# Reshaping a minibinder against an ECF sigma factor sensor

The target is a sensor of an ECF-type sigma factor from Cytophagales, possibly a single domain of that protein.

Target sequence: MKNLLIILALTLSTATMAQQRQTSIRQQGTSIDKEKLESARIAFITNRLSLTPGQAEKFWPLYNQNMQKRRELMREMSKINRMDVKEITEKNATELINRKLDIQQNLLDIEKTFMKEIIEVITPSQALQLGGVNRDFTRQLYRMQGDSRDRRHSN

The starting design is a 63-residue minibinder with four helices: SDYDEFFELLFNSPNGERFRRMLRHLRRIMENGDGSPDEYFAAYDDEDDSDIAIDLYMLARDL

Predicted structure:
Amino acid sequence: MKNLLIILALTLSTATMAQQRQTSIRQQGTSIDKEKLESARIAFITNRLSLTPGQAEKFWPLYNQNMQKRRELMREMSKINRMDVKEITEKNATELINRKLDIQQNLLDIEKTFMKEIIEVITPSQALQLGGVNRDFTRQLYRMQGDSRDRRHSN
Amino acid sequence: SDYDEFFELLFNSPNGERFRRMLRHLRRIMENGDGSPDEYFAAYDDEDDSDIAIDLYMLARDL
């Protein structure tokens, strides 16, 4: 028992030093930790929807695929919305209007397909609640952020 | 609660202050009326930050 705890402590220390070295190498110009955010989202939504392990195993690949498809369409829409006016001609303006409408239609179609898919792996009641739980996740992020700043007090 | 630890790890990472800035920006566009995301999306050109910014907007809007 005592020797096992010492071995565990040594392995944890070694992993921490490796992690710390890797973090140092990446600190300059580094992005937000996408993997930690994904883990927090998975834990939060799984808990709030009361997904069973079997439900979660099948749900999360579908959810992540849906998010990826929608993200790419949203990114394209934003690029169109931010085009320099000098690059817009009468010919390409018609094409861009049509593409924006196509993106809106595709987003709706992706939503309908996603809901059809997930009600085969979670209950329709759980699926109906997903939108509210998504919004609850962002509210939790605001709370955790604001809690730290507010205490430091500049209030 | 059990998942609070995941949130704490996120905010305590080396990039936690960048994440806080993104959340403040998102909160402003959500609270200030129309909620247009275009300038918010444009502020984050790193691939991972861009994905995160868009994902958070979609979650906040239930899109």

The site on the target is mostly helical. It includes nonpolar residues such as L37, M67, F137 and L141, basic residues such as R41, R71 and R75, and a short loop from S31 to D33.

All structures and binding effects here are computed, not measured. Each candidate adds substitutions to the baseline, the best design so far, and substituted positions always belong to the binder.

## 1. Positions 42 and 52

A to E at position 42, with I to R at position 52, underperforms the starting design in silico. On helix 4, I52 lies against target I32, K34 and L37, whereas arginine keeps only L37. Position 42 touches target R82 either way. Lost nonpolar packing and a positive charge near target K34 are plausible causes.

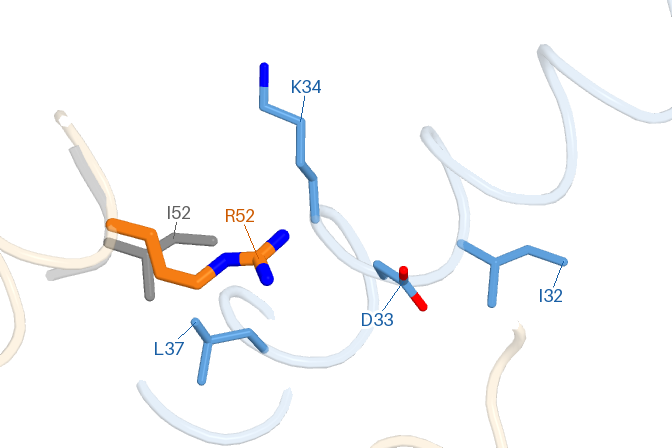
I to R at position 52, with the old side chain gray, the new one orange, and target I32, K34 and L37 blue. Throughout, dashed lines are the polar contacts of just the one model drawn; a bond that most other predictions lack is treated as absent in the text.

## 2. Positions 3 and 63

Y to D at position 3 and L to R at position 63 leave predicted performance about level. Aspartate gives up the tyrosine's contacts with target F44 and N47, while the terminal arginine only grazes target G131 and R135. New hydrogen bonds from binder D62 may compensate.

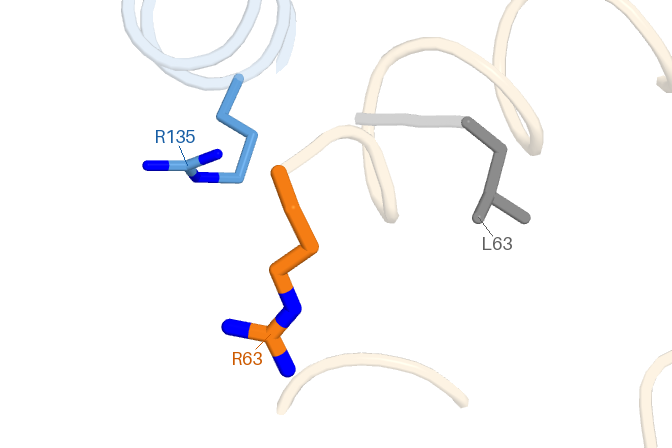
L to R at position 63 near target R135, with the old binder overlaid on the new pose.

## 3. Positions 7 and 10

With F to Q at position 7 and L to A at position 10, the candidate roughly matches the baseline in silico. F7 spans a broad target patch including F44, F137 and L141, but glutamine retains only M144. Alanine lets go of target K36 and L37. The pose shifts, and fresh contacts along binder helix 1 may offset these losses.

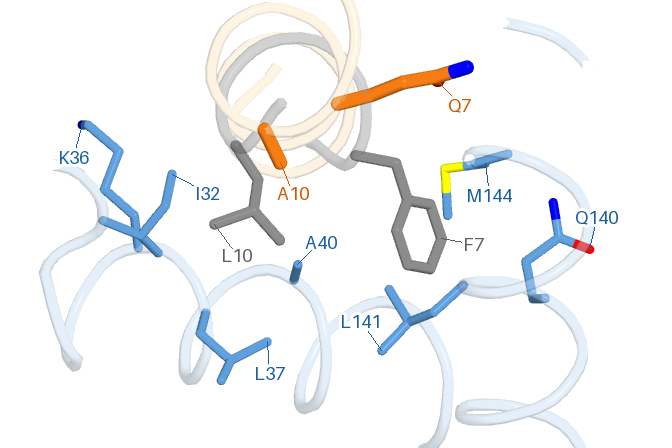
F to Q at position 7 and L to A at position 10, with target K36, L37, L141 and M144.

## 4. Positions 6 and 59

F to L at position 6, with L to M at position 59, outperforms in silico and becomes the baseline. L6 keeps target A40 but leaves A43. M59 preserves contacts with target M67, N134 and F137 and adds R41. The longer, flexible methionine may fill this space better, though the two effects are not separated.

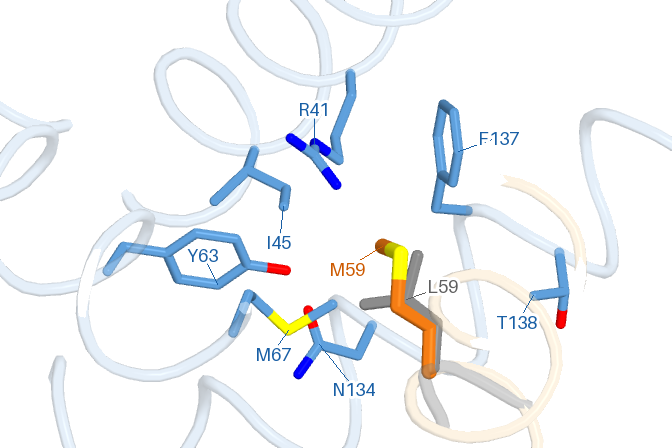
L to M at position 59 among target R41, M67, N134 and F137.

## 5. Positions 18 and 58

Combining R to K at position 18 with M to L at position 58 outperforms the baseline in silico. K18 stays against target I32 and hydrogen-bonds to the T30 backbone. L58 holds target M67, R70 and M74 while releasing R71. The hydrogen bond or leucine's more compact shape could be responsible, and both substitutions carry forward.

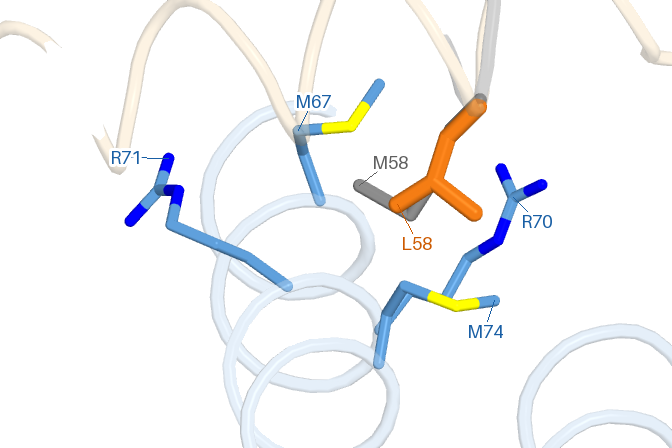
M to L at position 58 beside target M67, R70, R71 and M74.

## 6. Positions 26 and 60

L to F at position 26, plus A to P at position 60, underperforms in silico. F26 only brushes target Y142, where leucine sits snugly. P60 trades packing against target T138 for a backbone hydrogen bond to R135, and binder D55 loses its salt bridge to target R41. Proline lacks an amide hydrogen and may distort the end of helix 4.

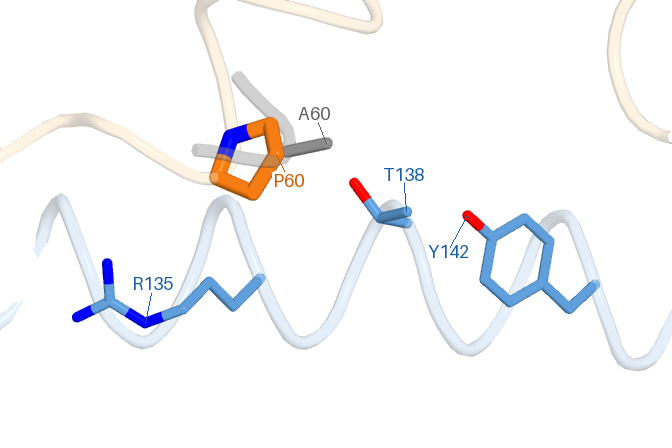
A to P at position 60 near target R135, T138 and Y142.

## 7. Positions 23 and 55

The candidate carrying L to H at position 23 and D to K at position 55 underperforms by a wide margin in silico. No reliable pose emerges. In the baseline, L23 meets target L141, Y142 and Q145, and D55 forms salt bridges with target R41 and R71. Lysine probably turns that attraction into repulsion, and histidine may add its own cost.

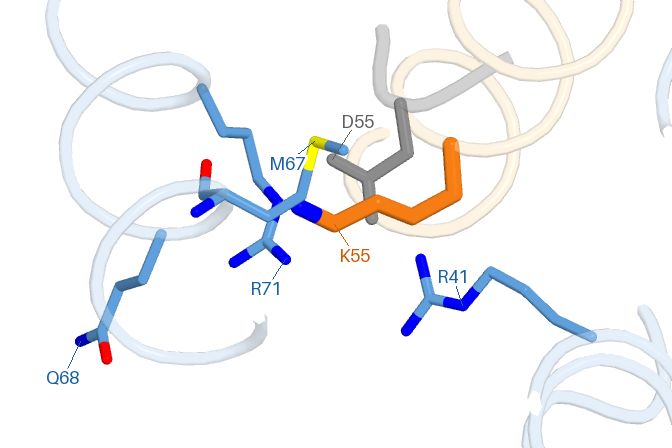
D to K at position 55, overlaid on the earlier pose beside target R41, M67 and R71.

## 8. Positions 24 and 56

R to I at position 24 and L to P at position 56 together underperform severely in silico. The binder cannot be placed with confidence. Neither original residue makes much target contact, so the likelier explanation is structural: a proline within helix 4 may break the helix that presents binder D55, L58 and M59.

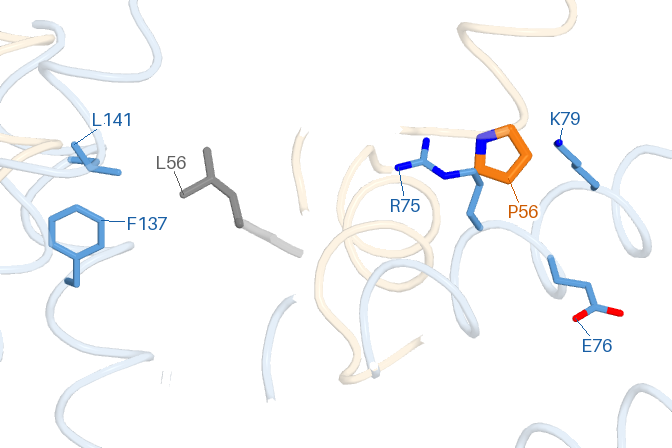
L to P at position 56, overlaid on the earlier pose with target R75, F137 and L141.

## 9. Positions 58 and 59

Pairing L to M at position 58 with M to N at position 59 underperforms in silico. M58 regains target R71. N59 hydrogen-bonds to target Y63 and N134 but abandons R41 and F137, and binder D55 loses its bridge to R41. The new polar bonds apparently fail to repay the lost packing and charge pairing.

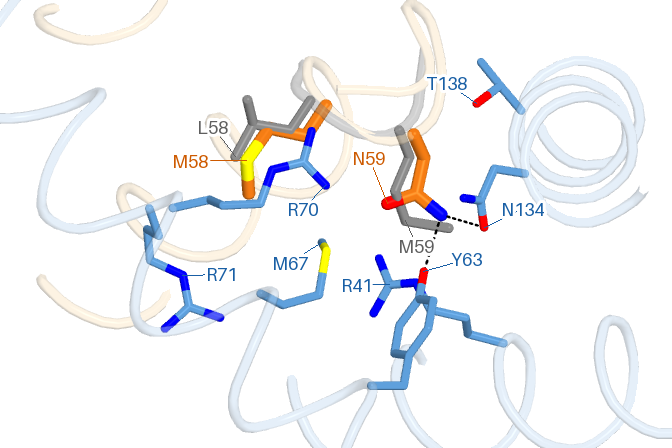
L to M at position 58 and M to N at position 59, with target R41, Y63, M67 and N134.

## 10. Positions 3 and 10

Y to D at position 3, now with L to V at position 10, makes little predicted difference. Valine preserves leucine's contacts with target K36 and L37. Aspartate again finds no stable partner, suggesting that the tyrosine's contacts contribute little.

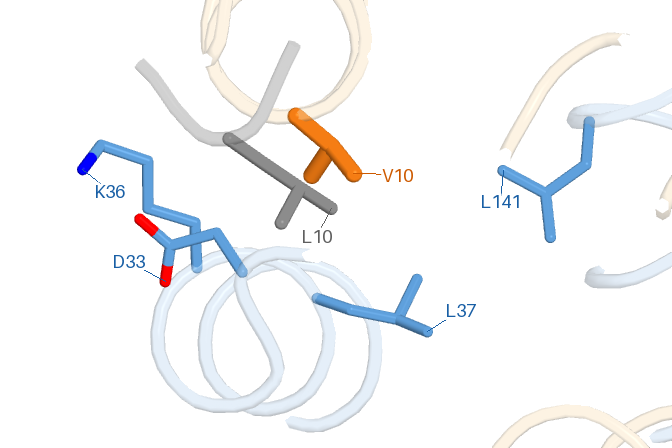
L to V at position 10 beside target K36 and L37.

## 11. Positions 23 and 42

With L to H at position 23 and A to W at position 42, the design underperforms in silico. H23 keeps target L141 and Y142, loses Q145 and bonds to the T138 backbone. W42 extends from target R82 to S78 and K79. Burying a polar histidine may outweigh these gains, as may losing the salt bridge between binder D51 and target K34.

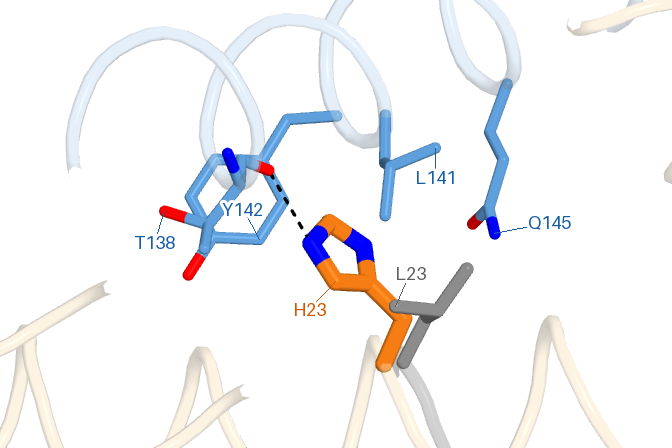
L to H at position 23 among target T138, L141, Y142 and Q145.

## 12. Positions 8 and 14

E to F at position 8, with P to T at position 14, performs on a par with the baseline in silico. E8 skims target M144, and phenylalanine makes no lasting contact. Position 14 scarcely reaches target Q28 either way. Both seem too peripheral to matter here.

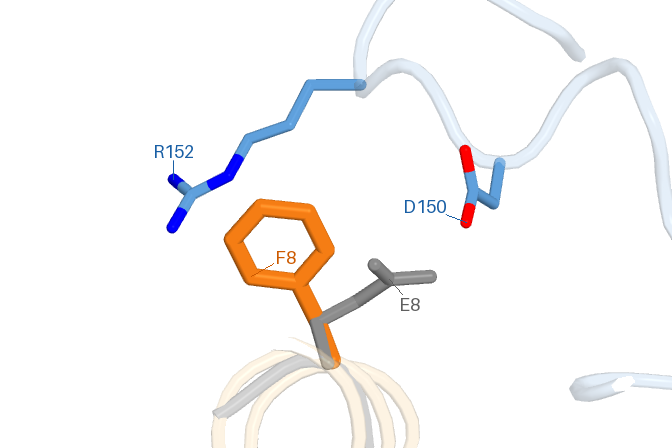
E to F at position 8 with target D150 and R152, the old binder overlaid on the new pose.

## 13. Positions 38 and 48

D to N at position 38 and D to Q at position 48 leave the prediction essentially unchanged. N38 touches target N81 as well as R82. Q48 exchanges a salt bridge with target K34 for a hydrogen bond to the I32 backbone, perhaps an even trade.

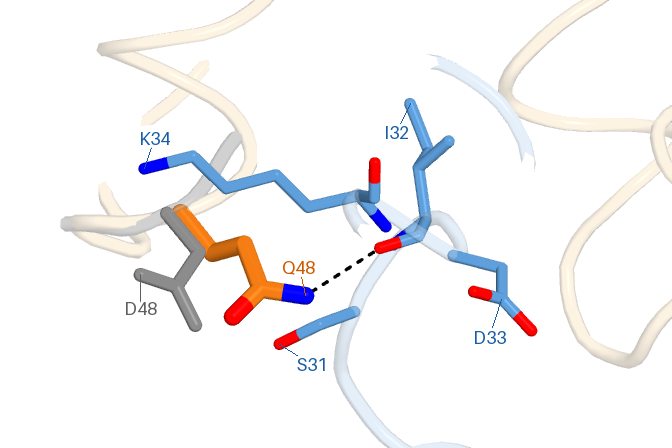
D to Q at position 48 beside target S31, I32 and K34.

## 14. Positions 3 and 26

Y to L at position 3, plus L to F at position 26, roughly ties the baseline in silico. L3 retains target A43 and F44, and F26 rests against target Y142. Because F26 is tolerated here, proline becomes the likelier culprit in candidate 6.

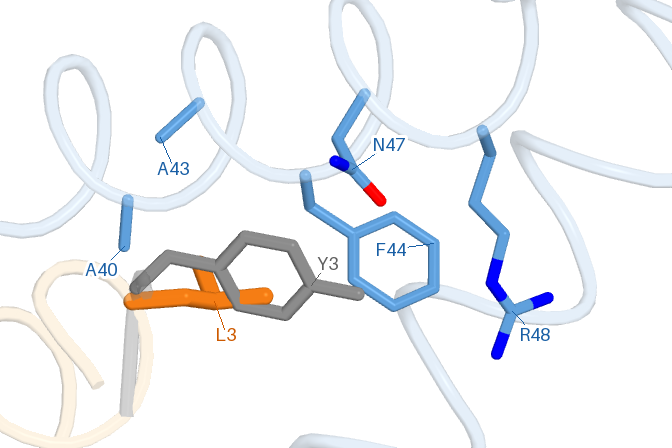
Y to L at position 3 near target A43, F44 and N47.

## 15. Positions 15 and 58

The combination of N to L at position 15 and L to F at position 58 underperforms in silico. N15 hydrogen-bonds to the target backbone at Q28, G29 and S31, which leucine's side chain cannot do. F58 loses target M67, perhaps because the ring fits poorly. Either change could account for the decline.

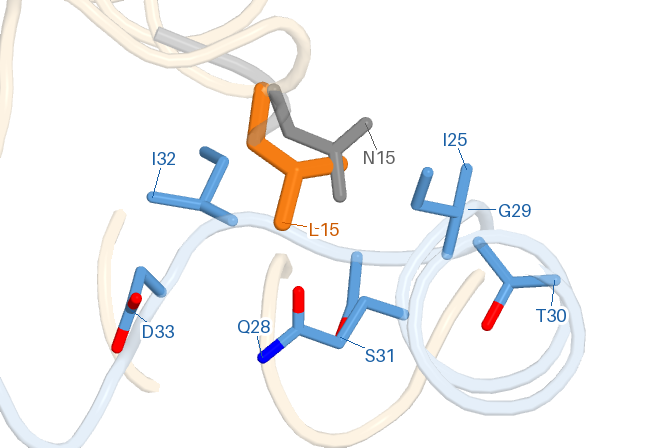
N to L at position 15 along target Q28, G29, S31 and I32.

## 16. Positions 7 and 63

F to I at position 7, with L to R at position 63, outperforms in silico and becomes the baseline. I7 keeps only target L141 and M144. R63 loses a backbone hydrogen bond to target R135 and brings a like charge near it. These contacts do not explain the gain. Helix 1 may settle better, since binder D4 now reaches target Q140 and M144, and binder L6 reaches target S39.

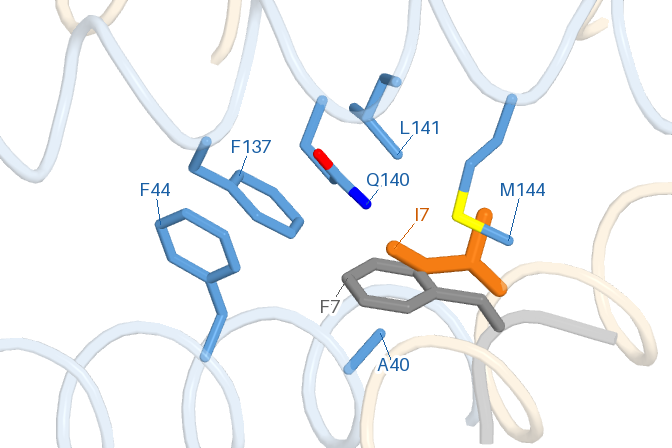
F to I at position 7 with target F44, F137, L141 and M144.

## 17. Positions 15 and 62

N to G at position 15 and D to S at position 62 yield no clear change in silico, so the baseline stands. Glycine drops the hydrogen bond to target S31. Serine loses a salt bridge to target R70 but keeps the bonds to N134 and R135. This suggests that lost hydrogen bonds alone may not explain candidate 15.

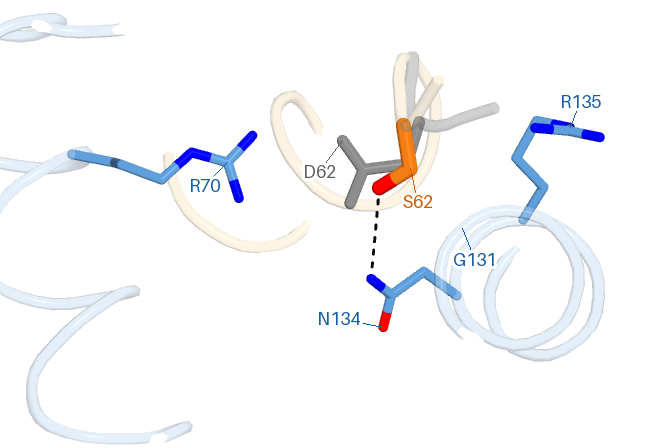
D to S at position 62 beside target R70, G131, N134 and R135.

## What this target wants

Candidate 16 is the best design and far outperforms the start in silico. It carries L6, I7, K18, L58, M59 and R63, which arrive in pairs and cannot be credited individually.

Final sequence: SDYDELIELLFNSPNGEKFRRMLRHLRRIMENGDGSPDEYFAAYDDEDDSDIAIDLYLMARDR

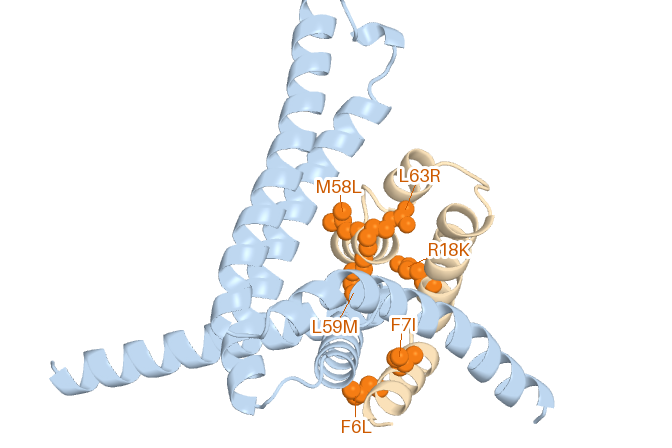
The final complex, with the target pale blue, the binder pale orange and the substituted side chains as orange spheres.

The predictions favor an intact binder helix 4 that combines acidic and nonpolar side chains. Its D51 and D55 pair with the target's basic K34, R41, R71 and R75. Around them, the preferred residues are isoleucine at 52, leucine at 58 and methionine at 59.

Elsewhere on the binder, the predictions favor leucine at 23 against target L141 and Y142, and medium-sized aliphatic residues at 6 and 7. Positions 3, 8, 10, 14, 38, 48 and 62 tolerate the substitutions tried.

The features to avoid, judging from the candidates predicted to underperform, are proline in helix 4, positive charge at 52 or 55, polar residues at 23 or 59, and possibly an aromatic ring at 58.